# Substitutions in a minibinder against a Hikeshi-like domain

Our target was a Hikeshi-like N-terminal domain-containing protein from Pancrustacea.

Target sequence: MLGIIVSGRLVQTDFQQIYENQFLINVPDADNVNHIVIFLTGAIPFPEGTGGAVYFSWPDPSAPPNWQFLGYISNTKPSAIFKISSLKKNHEFENSNLSIFGVDKISHVAQIGISVEPLTKLLSNLLQLCLL

Starting binder, 64 residues: NLSLEQLIAILKHYVIATFDDTGGDKREMLKDFREFAKQFGVSPEEYKRLFRVFEEVYRELASQ

Backbone model:
């Protein structure tokens, strides 16, 4: 159903289904990942009137996990590119300021979540993002 | 099963990402393009069309 491409890596289609309408994939070694490309493989379309809300999570061991809405894909917009490089900067400052001696560098695993939702709800999420 | 039109759209996104990541290094981007075509199992005719799309997007990005 879903695929992800990161520059210089193999295409991945092995999203893990968490719930009936929610899919997850991990992106290892994500410190140098600037863009992700999300696409429908064409095997299974979204149900009529629905689309895929795309979320990004950057791990922060000093804070609760959060999910940022990036945008969406749909049967009429079956692929999209999202820039994630600017979404990681706060975590970098926190780690570098606290690492004086003897702390090993940790490579981050980013998470990409896709939630199949009514298109009307996706529009509401876009409006909420614009107002924040 | 992806249509050629859908593959073209995905490729255009991918070329933008690889251009940014490589600083426009066409040799590295060509390696990425060949791997893209291999992974999607494209026919020789699809490959020719996708290669023309790659060159068009590359020229557009390089001219900016």
């Amino acid at each position: 159903m879903l695929g992800i491409i990161v520059s210089g890596r193999l295409v991945q289609t092995d999203f893990q289904q968490i719930y009936e309408n929610q899919f997850l994939i991990n992106v290892p070694d994500a410190d140098n990942v600037n863009h992700i490309v999300i696409f429908l493989t064409g095997a299974i379309p979204f149900p009529e009137g629905t689309g895929g809300a795309v979320y990004f999570s950057w791990p922060d061991p000093s804070a609760p996990p959060n999910w940022q809405f990036l945008g969406y894909i749909s049967n009429t917009k079956p692929s999209a590119i999202f820039k994630i490089s600017s979404l990681k900067k706060n975590h970098e400052f926190e780690n570098s300021n606290l690492s004086i001696f003897g702390v090993d560098k940790i490579s981050h695993v980013a998470q990409i979540g896709i939630s199949v939702e009514p298109l009307t709800k996706l529009l509401s999420n876009l409006l909420q993002l614009c107002l924040l | 099963n992806l249509s050629l039109e859908q593959l073209i759209a995905i490729l255009k996104h991918y070329v933008i990402a690889t251009f940014d990541d490589t600083g426009g290094d066409k040799r590295e981007m060509l390696k990425d393009f060949r791997e893209f075509a291999k992974q999607f199992g494209v026919s020789p005719e699809e490959y020719k069309r996708l290669f023309r799309v790659f060159e068009e997007v590359y020229r557009e990005l390089a001219s900016q």

Every structure and every effect here came from comparing computed predictions, and none was measured.

## Trial 1: Gln39Ser

Relative to the starting design, Gln39Ser weakened the predicted association with the target. Gln39, on the binder's second helix, rested against the target's Leu10 and Val11 and hydrogen-bonded to the Val11 backbone. Serine kept all of that, so the contacts alone did not explain the loss. Perhaps its shorter side chain covered less of this hydrophobic loop. We stayed with the starting design as the current lead.

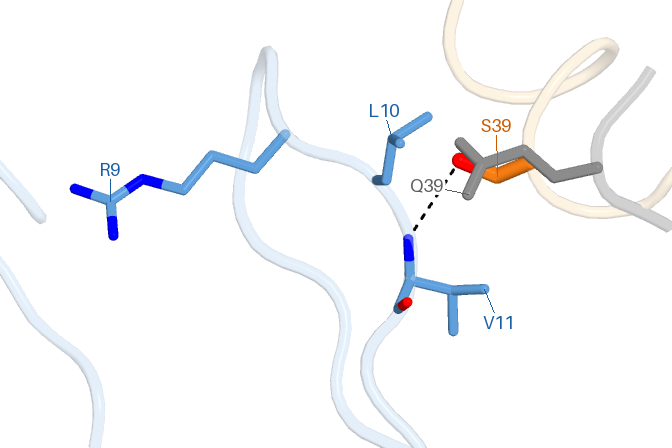
Gln39Ser beside the target's Arg9, Leu10 and Val11, with the old side chain in gray, the new one in orange and target residues in blue. In every panel, a dashed line is a polar contact in that particular model; the text follows the consensus of the predictions, so the two can differ.

## Trial 2: Ala17Val/Asp20Pro

With Ala17Val/Asp20Pro, predicted binding went down sharply. Both positions lay on the binder's first helix, against the target's His35. Valine extended that contact to the target's Val37 and Ile81, but proline had no lasting contact, and the binder's His13 and Phe40 lost the target's Ala80 and Ile5, respectively. Proline lacks the amide hydrogen that a helix relies on, and valine may have crowded a tight spot. Either could have been responsible, and neither was kept.

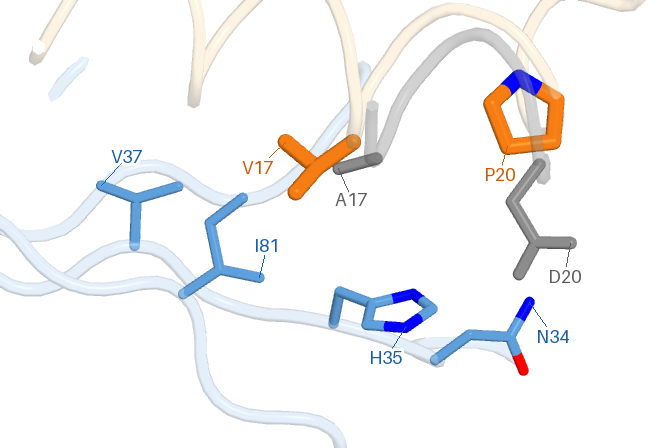
Ala17Val/Asp20Pro with the target's Asn34, His35, Val37 and Ile81.

## Trial 3: Gln6Ile/Ile10Tyr

Gln6Ile/Ile10Tyr yielded a binder predicted to grip the target far less firmly than the current lead. On the first helix, Gln6 had only grazed the target's Pro78, while Ile10 had sat against the target's Phe39. The variant could not be placed reliably on the target, so we had no new contacts to read. A bulky tyrosine might not have fitted where isoleucine did, though the pair left that unproven. Both substitutions were dropped.

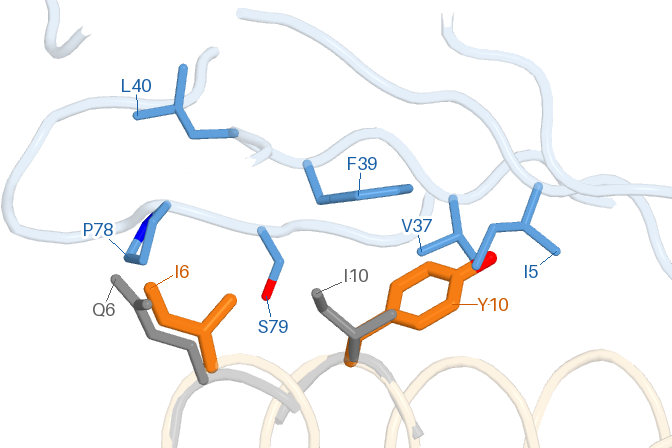
Gln6Ile/Ile10Tyr laid onto the earlier design's pose, near the target's Val37, Phe39, Pro78 and Ser79.

## Trial 4: Asn1Ser

For Asn1Ser, the computed verdict on binding was neutral. At the binder's amino terminus, asparagine and serine both just brushed the target's Thr41, Gly42 and Ala43. Exchanging small polar residues at such a loose edge probably gave the target little to notice, and we kept Asn1.

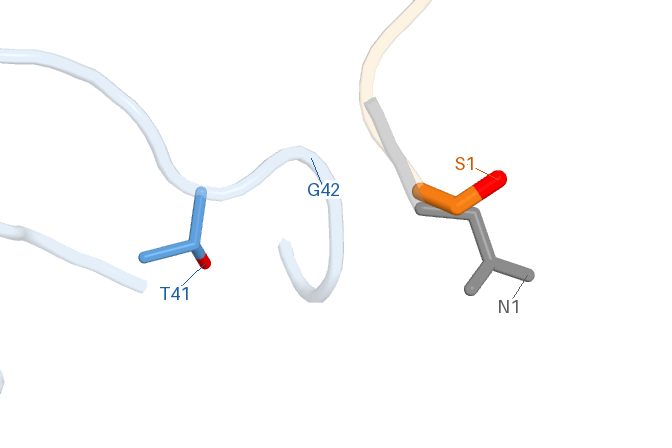
Asn1Ser near the target's Thr41 and Gly42.

## Trial 5: Asn1Ile/Ala17Gly

With Asn1Ile/Ala17Gly in place, the target was predicted to be engaged far worse than by the current lead. Isoleucine at the terminus only skimmed the target's Thr41. Glycine gave up alanine's packing against the target's His35, leaving faint contact with that residue and Ile81. Among the binder's other residues, Asp21 stopped packing against the target's Ser7, and Gln39 against its Val11.

There were gains too. The binder's Asp20 made a hydrogen bond to the target's His35 and a salt bridge to its Lys83, and Gln39 bonded to the target's Arg9 backbone. So here, new polar contacts came with a poorer design. Glycine may have loosened the helix and left a gap, but it was not tested alone, and we discarded the pair.

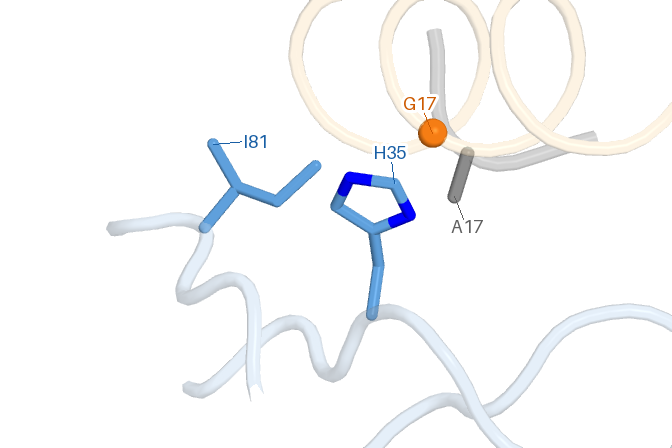
Ala17Gly facing the target's His35 and Ile81.

## Trial 6: Glu35Arg

Glu35Arg, compared with the current lead, was predicted to reduce affinity. On the second helix, glutamate had hardly reached the target's Leu10, whereas arginine packed against it, so the contacts gave no reason for the decline. One possibility was that a positive charge sat poorly near the target's Arg9. Glu35 stayed.

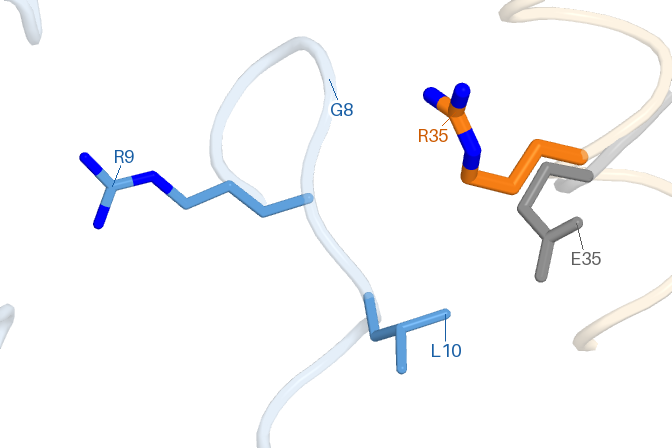
Glu35Arg alongside the target's Gly8, Arg9 and Leu10.

## Trial 7: Gln6Arg

Relative to the current lead, Gln6Arg strengthened the modelled association. Where glutamine had grazed the target's Pro78, arginine packed against both Pro78 and Leu40 and hydrogen-bonded to the Leu40 backbone. Arginine has a long hydrocarbon stem as well as a polar tip, and it plausibly filled out an underused edge of the site. Elsewhere, the binder's Tyr14 gained a hydrogen bond to the target's Gly8 backbone, while its Phe40 lost the target's Ile5. This variant became the current lead.

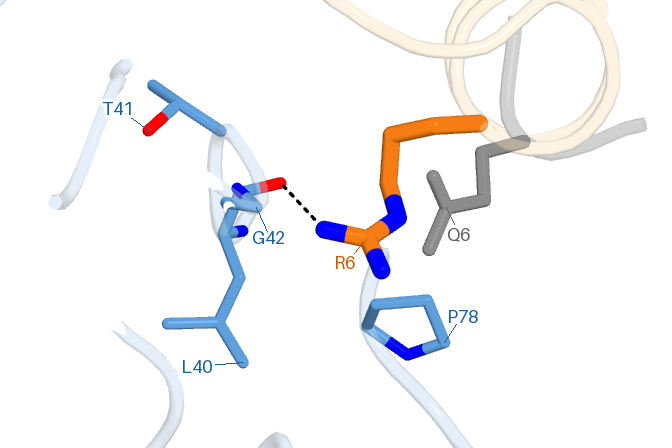
Gln6Arg with the target's Leu40, Thr41, Gly42 and Pro78.

## Trial 8: His13Asp/Phe40Met

Predicted binding fell steeply with His13Asp/Phe40Met. His13, on the first helix, had lain across the target's Val37, Ser79, Ala80 and Ile81, hydrogen-bonding to Ser79. Aspartate kept that bond and all the packing except against Ser79, and added a bond to the Ala80 backbone.

On the second helix, Phe40 had touched the target's Val11 and Phe39, but methionine reached only Val11. The binder's Tyr14 also lost its bond to the target's Gly8, and its Thr18 and Asp21 no longer packed against the target's Ser7. This trial alone could not apportion the loss, and the pair was set aside.

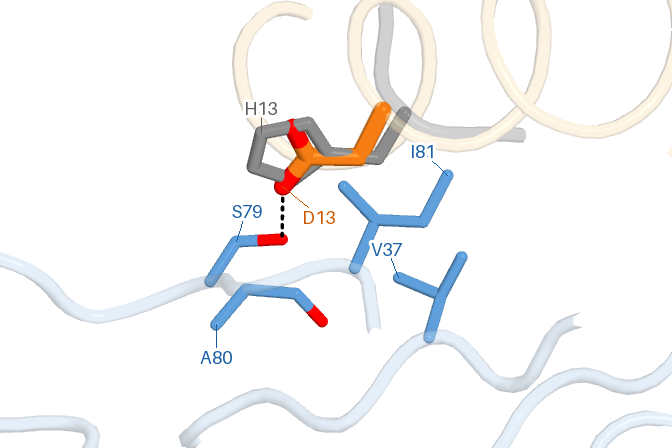
His13Asp against the target's Val37, Ser79, Ala80 and Ile81.

## Trial 9: Ile10Val/His13Asp

Ile10Val/His13Asp gave a binder expected to hold the target about as firmly as the current lead. Valine, one carbon smaller than isoleucine, still packed against the target's Phe39. Aspartate again exchanged packing on the target's Ser79 for a bond to its Ala80 backbone. Asp13 was therefore tolerated, at least alongside Val10, which turned suspicion for the previous result toward Met40. With no gain, the current lead stood.

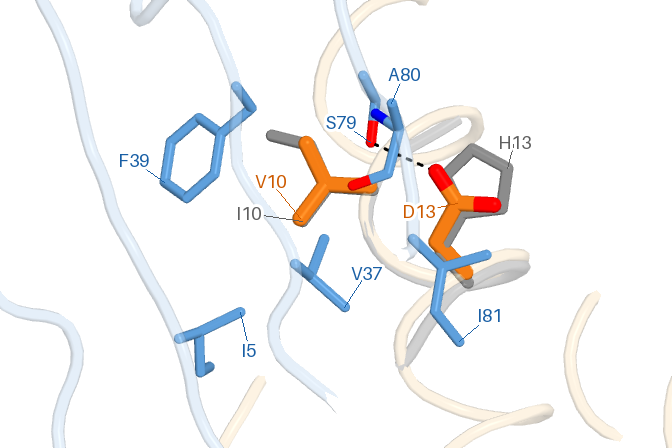
Ile10Val/His13Asp with the target's Val37, Phe39, Ser79, Ala80 and Ile81.

## Trial 10: Phe40Met

For Phe40Met alone, the predicted verdict was strongly unfavorable. Once more, methionine kept the target's Val11 and lost its Phe39. The binder's Tyr14 lost its bond to the target's Gly8, and Asp21 its packing against the target's Ser7. This one substitution was thus enough for a large loss. A flexible chain apparently could not replace a flat ring against the target's own aromatic ring, and the disturbance seemed to spread to the other helix. We retained Phe40.

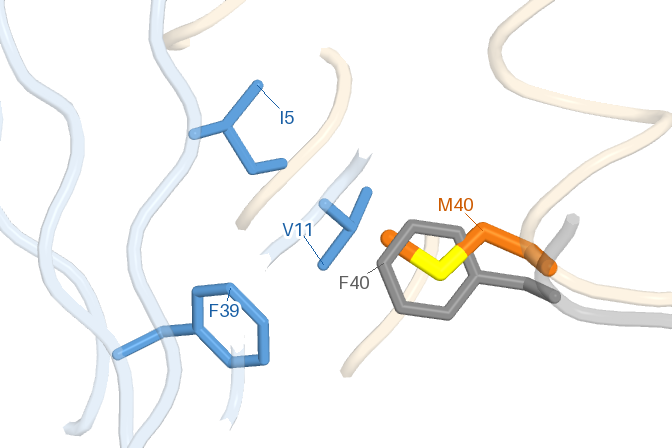
Phe40Met among the target's Ile5, Val11 and Phe39.

## Trial 11: Phe40Trp

With Phe40Trp, the modelled binder engaged the target worse than the current lead did. Tryptophan preserved the contacts with the target's Val11 and Phe39, and the loss was milder than with methionine. However, the binder's Arg6 stopped packing against the target's Leu40. I would infer that an aromatic ring suited this spot, but that the larger one nudged the binder out of its fit. Tryptophan was not carried forward.

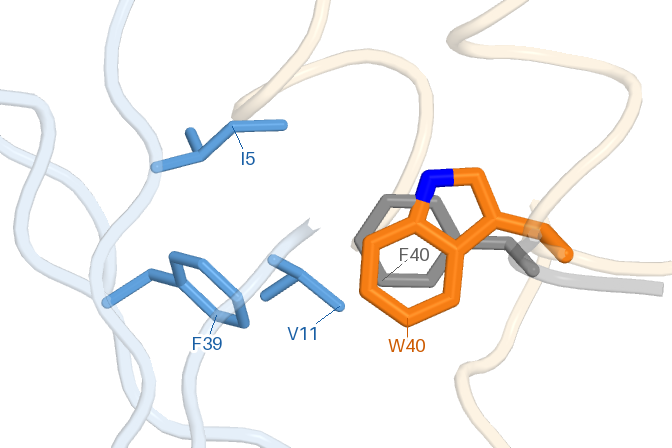
Phe40Trp among the target's Ile5, Val11 and Phe39.

## Trial 12: Asp32Ala/Phe40Met

Asp32Ala/Phe40Met was predicted to cut affinity greatly compared with the current lead. Asp32, on the second helix, had lightly touched the target's Ser7 and Gly8, and alanine made no persistent contact. Methionine again missed the target's Phe39. The binder's Tyr14 and Asp21 lost their packing on the target's Ser7, and Tyr14 its bond to Gly8. Since Met40 had caused a large loss by itself, we learned little about Ala32 except that it offered no rescue. Neither was adopted.

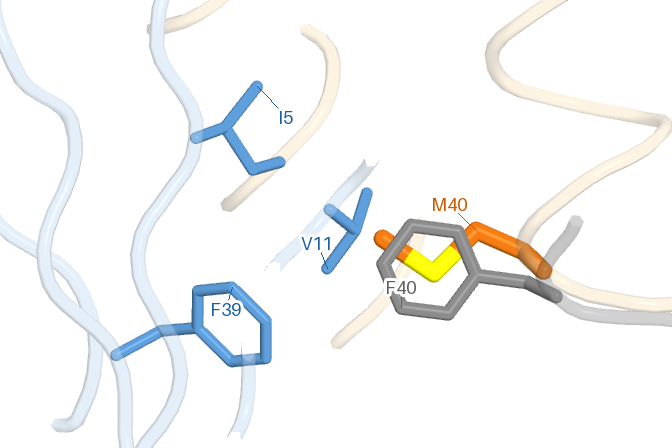
Phe40Met with the target's Ile5, Val11 and Phe39.

## Trial 13: Ala9Trp/Phe36Ala

Against the current lead, Ala9Trp/Phe36Ala greatly weakened the computed association. On the first helix, tryptophan merely brushed the target's Ser79, as alanine had. On the second, removing the Phe36 ring ended its packing against the target's Ile5. The binder's Leu2 also lost the target's Phe39. The missing ring was the likelier cause, since it would have left hydrophobic surface uncovered, but the substitutions were not separated. We kept neither.

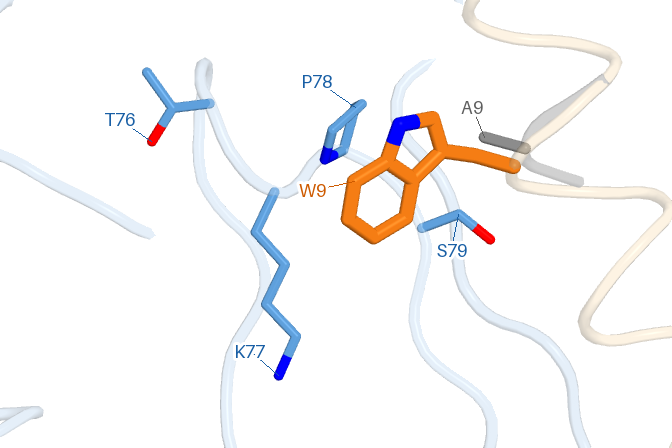
Ala9Trp near the target's Thr76, Lys77, Pro78 and Ser79.

## Trial 14: Ile10Val/Thr18Asp

With Ile10Val/Thr18Asp, predicted binding went up. Both first-helix residues kept their partners, with valine against the target's Phe39 and aspartate against its Ser7, while the binder's Asp21 stopped packing on Ser7. Those contacts did not account for the gain. A negative charge might have suited the loop carrying the target's Ser7 and Arg9, but neither substitution was tried alone, so the credit belonged to the pair. Both joined Arg6 in the current lead.

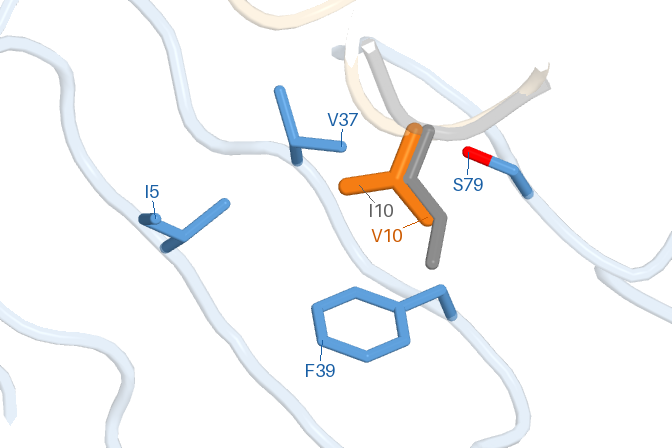
Ile10Val with the target's Ile5, Val37, Phe39 and Ser79.

## Trial 15: Asp18Glu

Asp18Glu yielded a binder predicted to grip about as firmly as the current lead. The longer glutamate still packed against the target's Ser7, and added hydrogen bonds to Ser7 and the Gly8 backbone. The binder's Asp21 and Glu35 also gained packing on the target's Ser7 and Leu10, respectively. Why did that not help? Possibly the new bonds only repaid the cost of displacing water and pinning down a more flexible side chain. Asp18 remained.

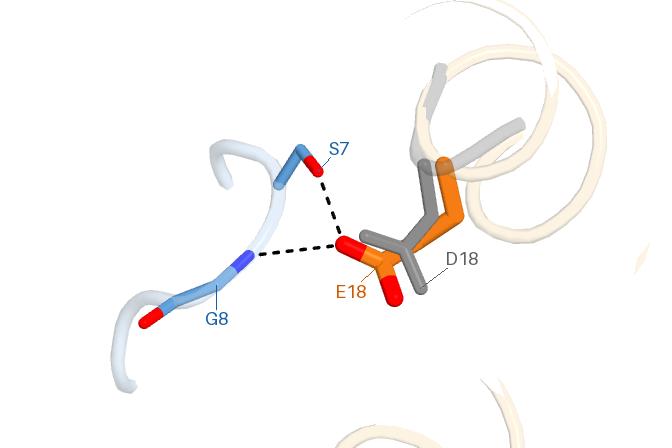
Asp18Glu beside the target's Ser7 and Gly8.

## Trial 16: Ile8Thr/Phe40Leu

The computed verdict on Ile8Thr/Phe40Leu was heavily unfavorable. Position 8, on the first helix, had no sustained contact with the target as either residue. Leucine at 40 behaved like methionine, touching the target's Val11 but missing its Phe39. That fitted a need for an aromatic ring, although threonine could also have unsettled the binder's own fold. The current lead was unchanged.

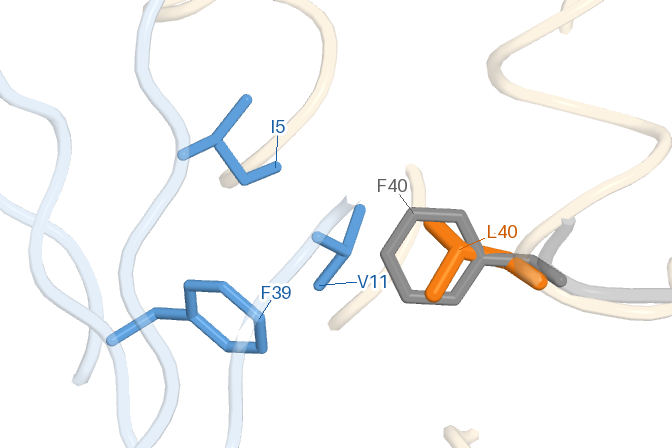
Phe40Leu among the target's Ile5, Val11 and Phe39.

## Trial 17: Gln39Glu

With Gln39Glu, the target was expected to be engaged far worse than by the current lead. Glutamine had packed against the target's Leu10 and Val11 and bonded to the Val11 backbone, but the glutamate variant gave no trustworthy binding arrangement. The two side chains have nearly the same shape, so chemistry was the natural suspect. Glutamate carries a charge that is costly to bury, and its side chain cannot donate a hydrogen bond as glutamine and serine can. We kept Gln39.

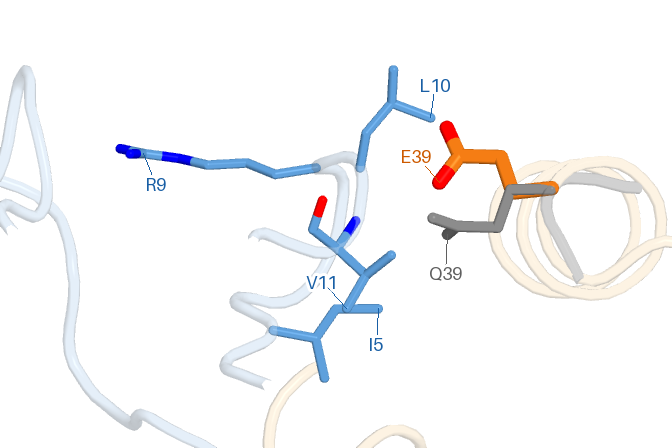
Gln39Glu laid onto the earlier design's pose, beside the target's Ile5, Arg9, Leu10 and Val11.

## Trial 18: Tyr14Phe

Tyr14Phe was predicted to lower affinity substantially relative to the current lead. This removed just a hydroxyl group from a first-helix side chain. The ring still lay against the target's Ile5 and Ser7, but the hydrogen bond to its Gly8 backbone disappeared. A new bond from the binder's Asp18 to the target's Ser7 did not compensate, nor did renewed packing of Phe40 on the target's Ile5. The hydroxyl probably anchored the binder to this loop, and Tyr14 stayed.

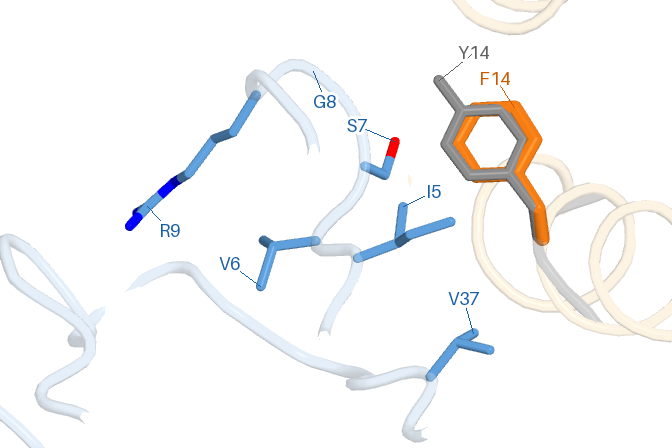
Tyr14Phe with the target's Ile5, Val6, Ser7, Gly8 and Arg9.

## Trial 19: Arg6Ile

Relative to the current lead, Arg6Ile left the predicted association about the same. Isoleucine kept the packing against the target's Pro78 but gave up both the packing and the backbone bond at its Leu40. That suggested the arginine's bond was dispensable here, and that covering Pro78, which glutamine had hardly done, mattered more. It also pointed toward Tyr10 as the problem in trial 3, although the background differed. Arg6 was retained.

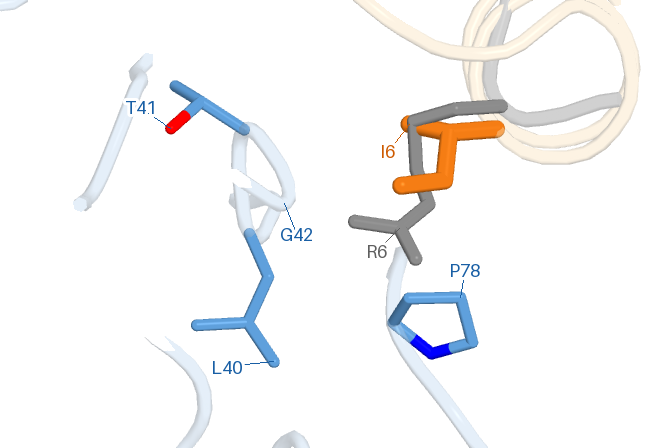
Arg6Ile with the target's Leu40, Thr41, Gly42 and Pro78.

## The resulting design

The best design overall came from trial 14 and carried Gln6Arg/Ile10Val/Thr18Asp. It was predicted to bind far better than the starting design, with a confidently modelled interface.

Final sequence: NLSLERLIAVLKHYVIADFDDTGGDKREMLKDFREFAKQFGVSPEEYKRLFRVFEEVYRELASQ

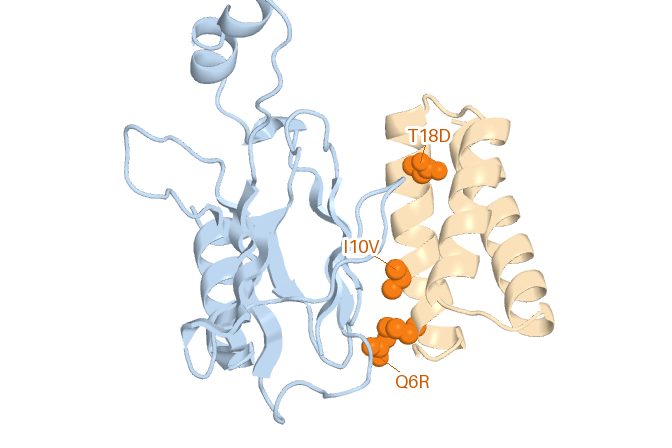
The whole final complex, with the target in pale blue, the binder in pale orange and the side chains that differ from the start as orange spheres.

## What this target wants

The predictions favored a binder that covered the hydrophobic patch around the target's Ile5, Val11 and Phe39 while hydrogen-bonding to the adjoining loop. The clearest preferences were for the binder's Phe40 against the target's Val11 and Phe39, its Tyr14 with a hydroxyl reaching the Gly8 backbone, and its neutral Gln39 along Leu10 and Val11. The binder's Phe36, over the target's Ile5, also looked worth keeping, on less direct evidence.

Along the first helix, the predictions favored arginine or isoleucine at 6 to cover the target's Pro78, and valine or isoleucine at 10 against its Phe39. Position 13 took histidine, or aspartate alongside Val10, to bond with the target's Ser79, and position 18 took either acidic residue beside its Ser7. Ala17 remained against the target's His35. The binder's Leu2, Ile16 and Asp21 also contributed contacts, but were never varied.

The predictions argued against methionine or tryptophan at binder position 40, phenylalanine at 14, serine or glutamate at 39, and arginine at 35. Leu40, Tyr10, Ala36, Pro20 and glycine or valine at 17 were also suspect in the binder, though each was seen only in a pair. Above all, the predictions favored preserving the aromatic packing and the tyrosine anchor, since extra contacts elsewhere often brought no gain.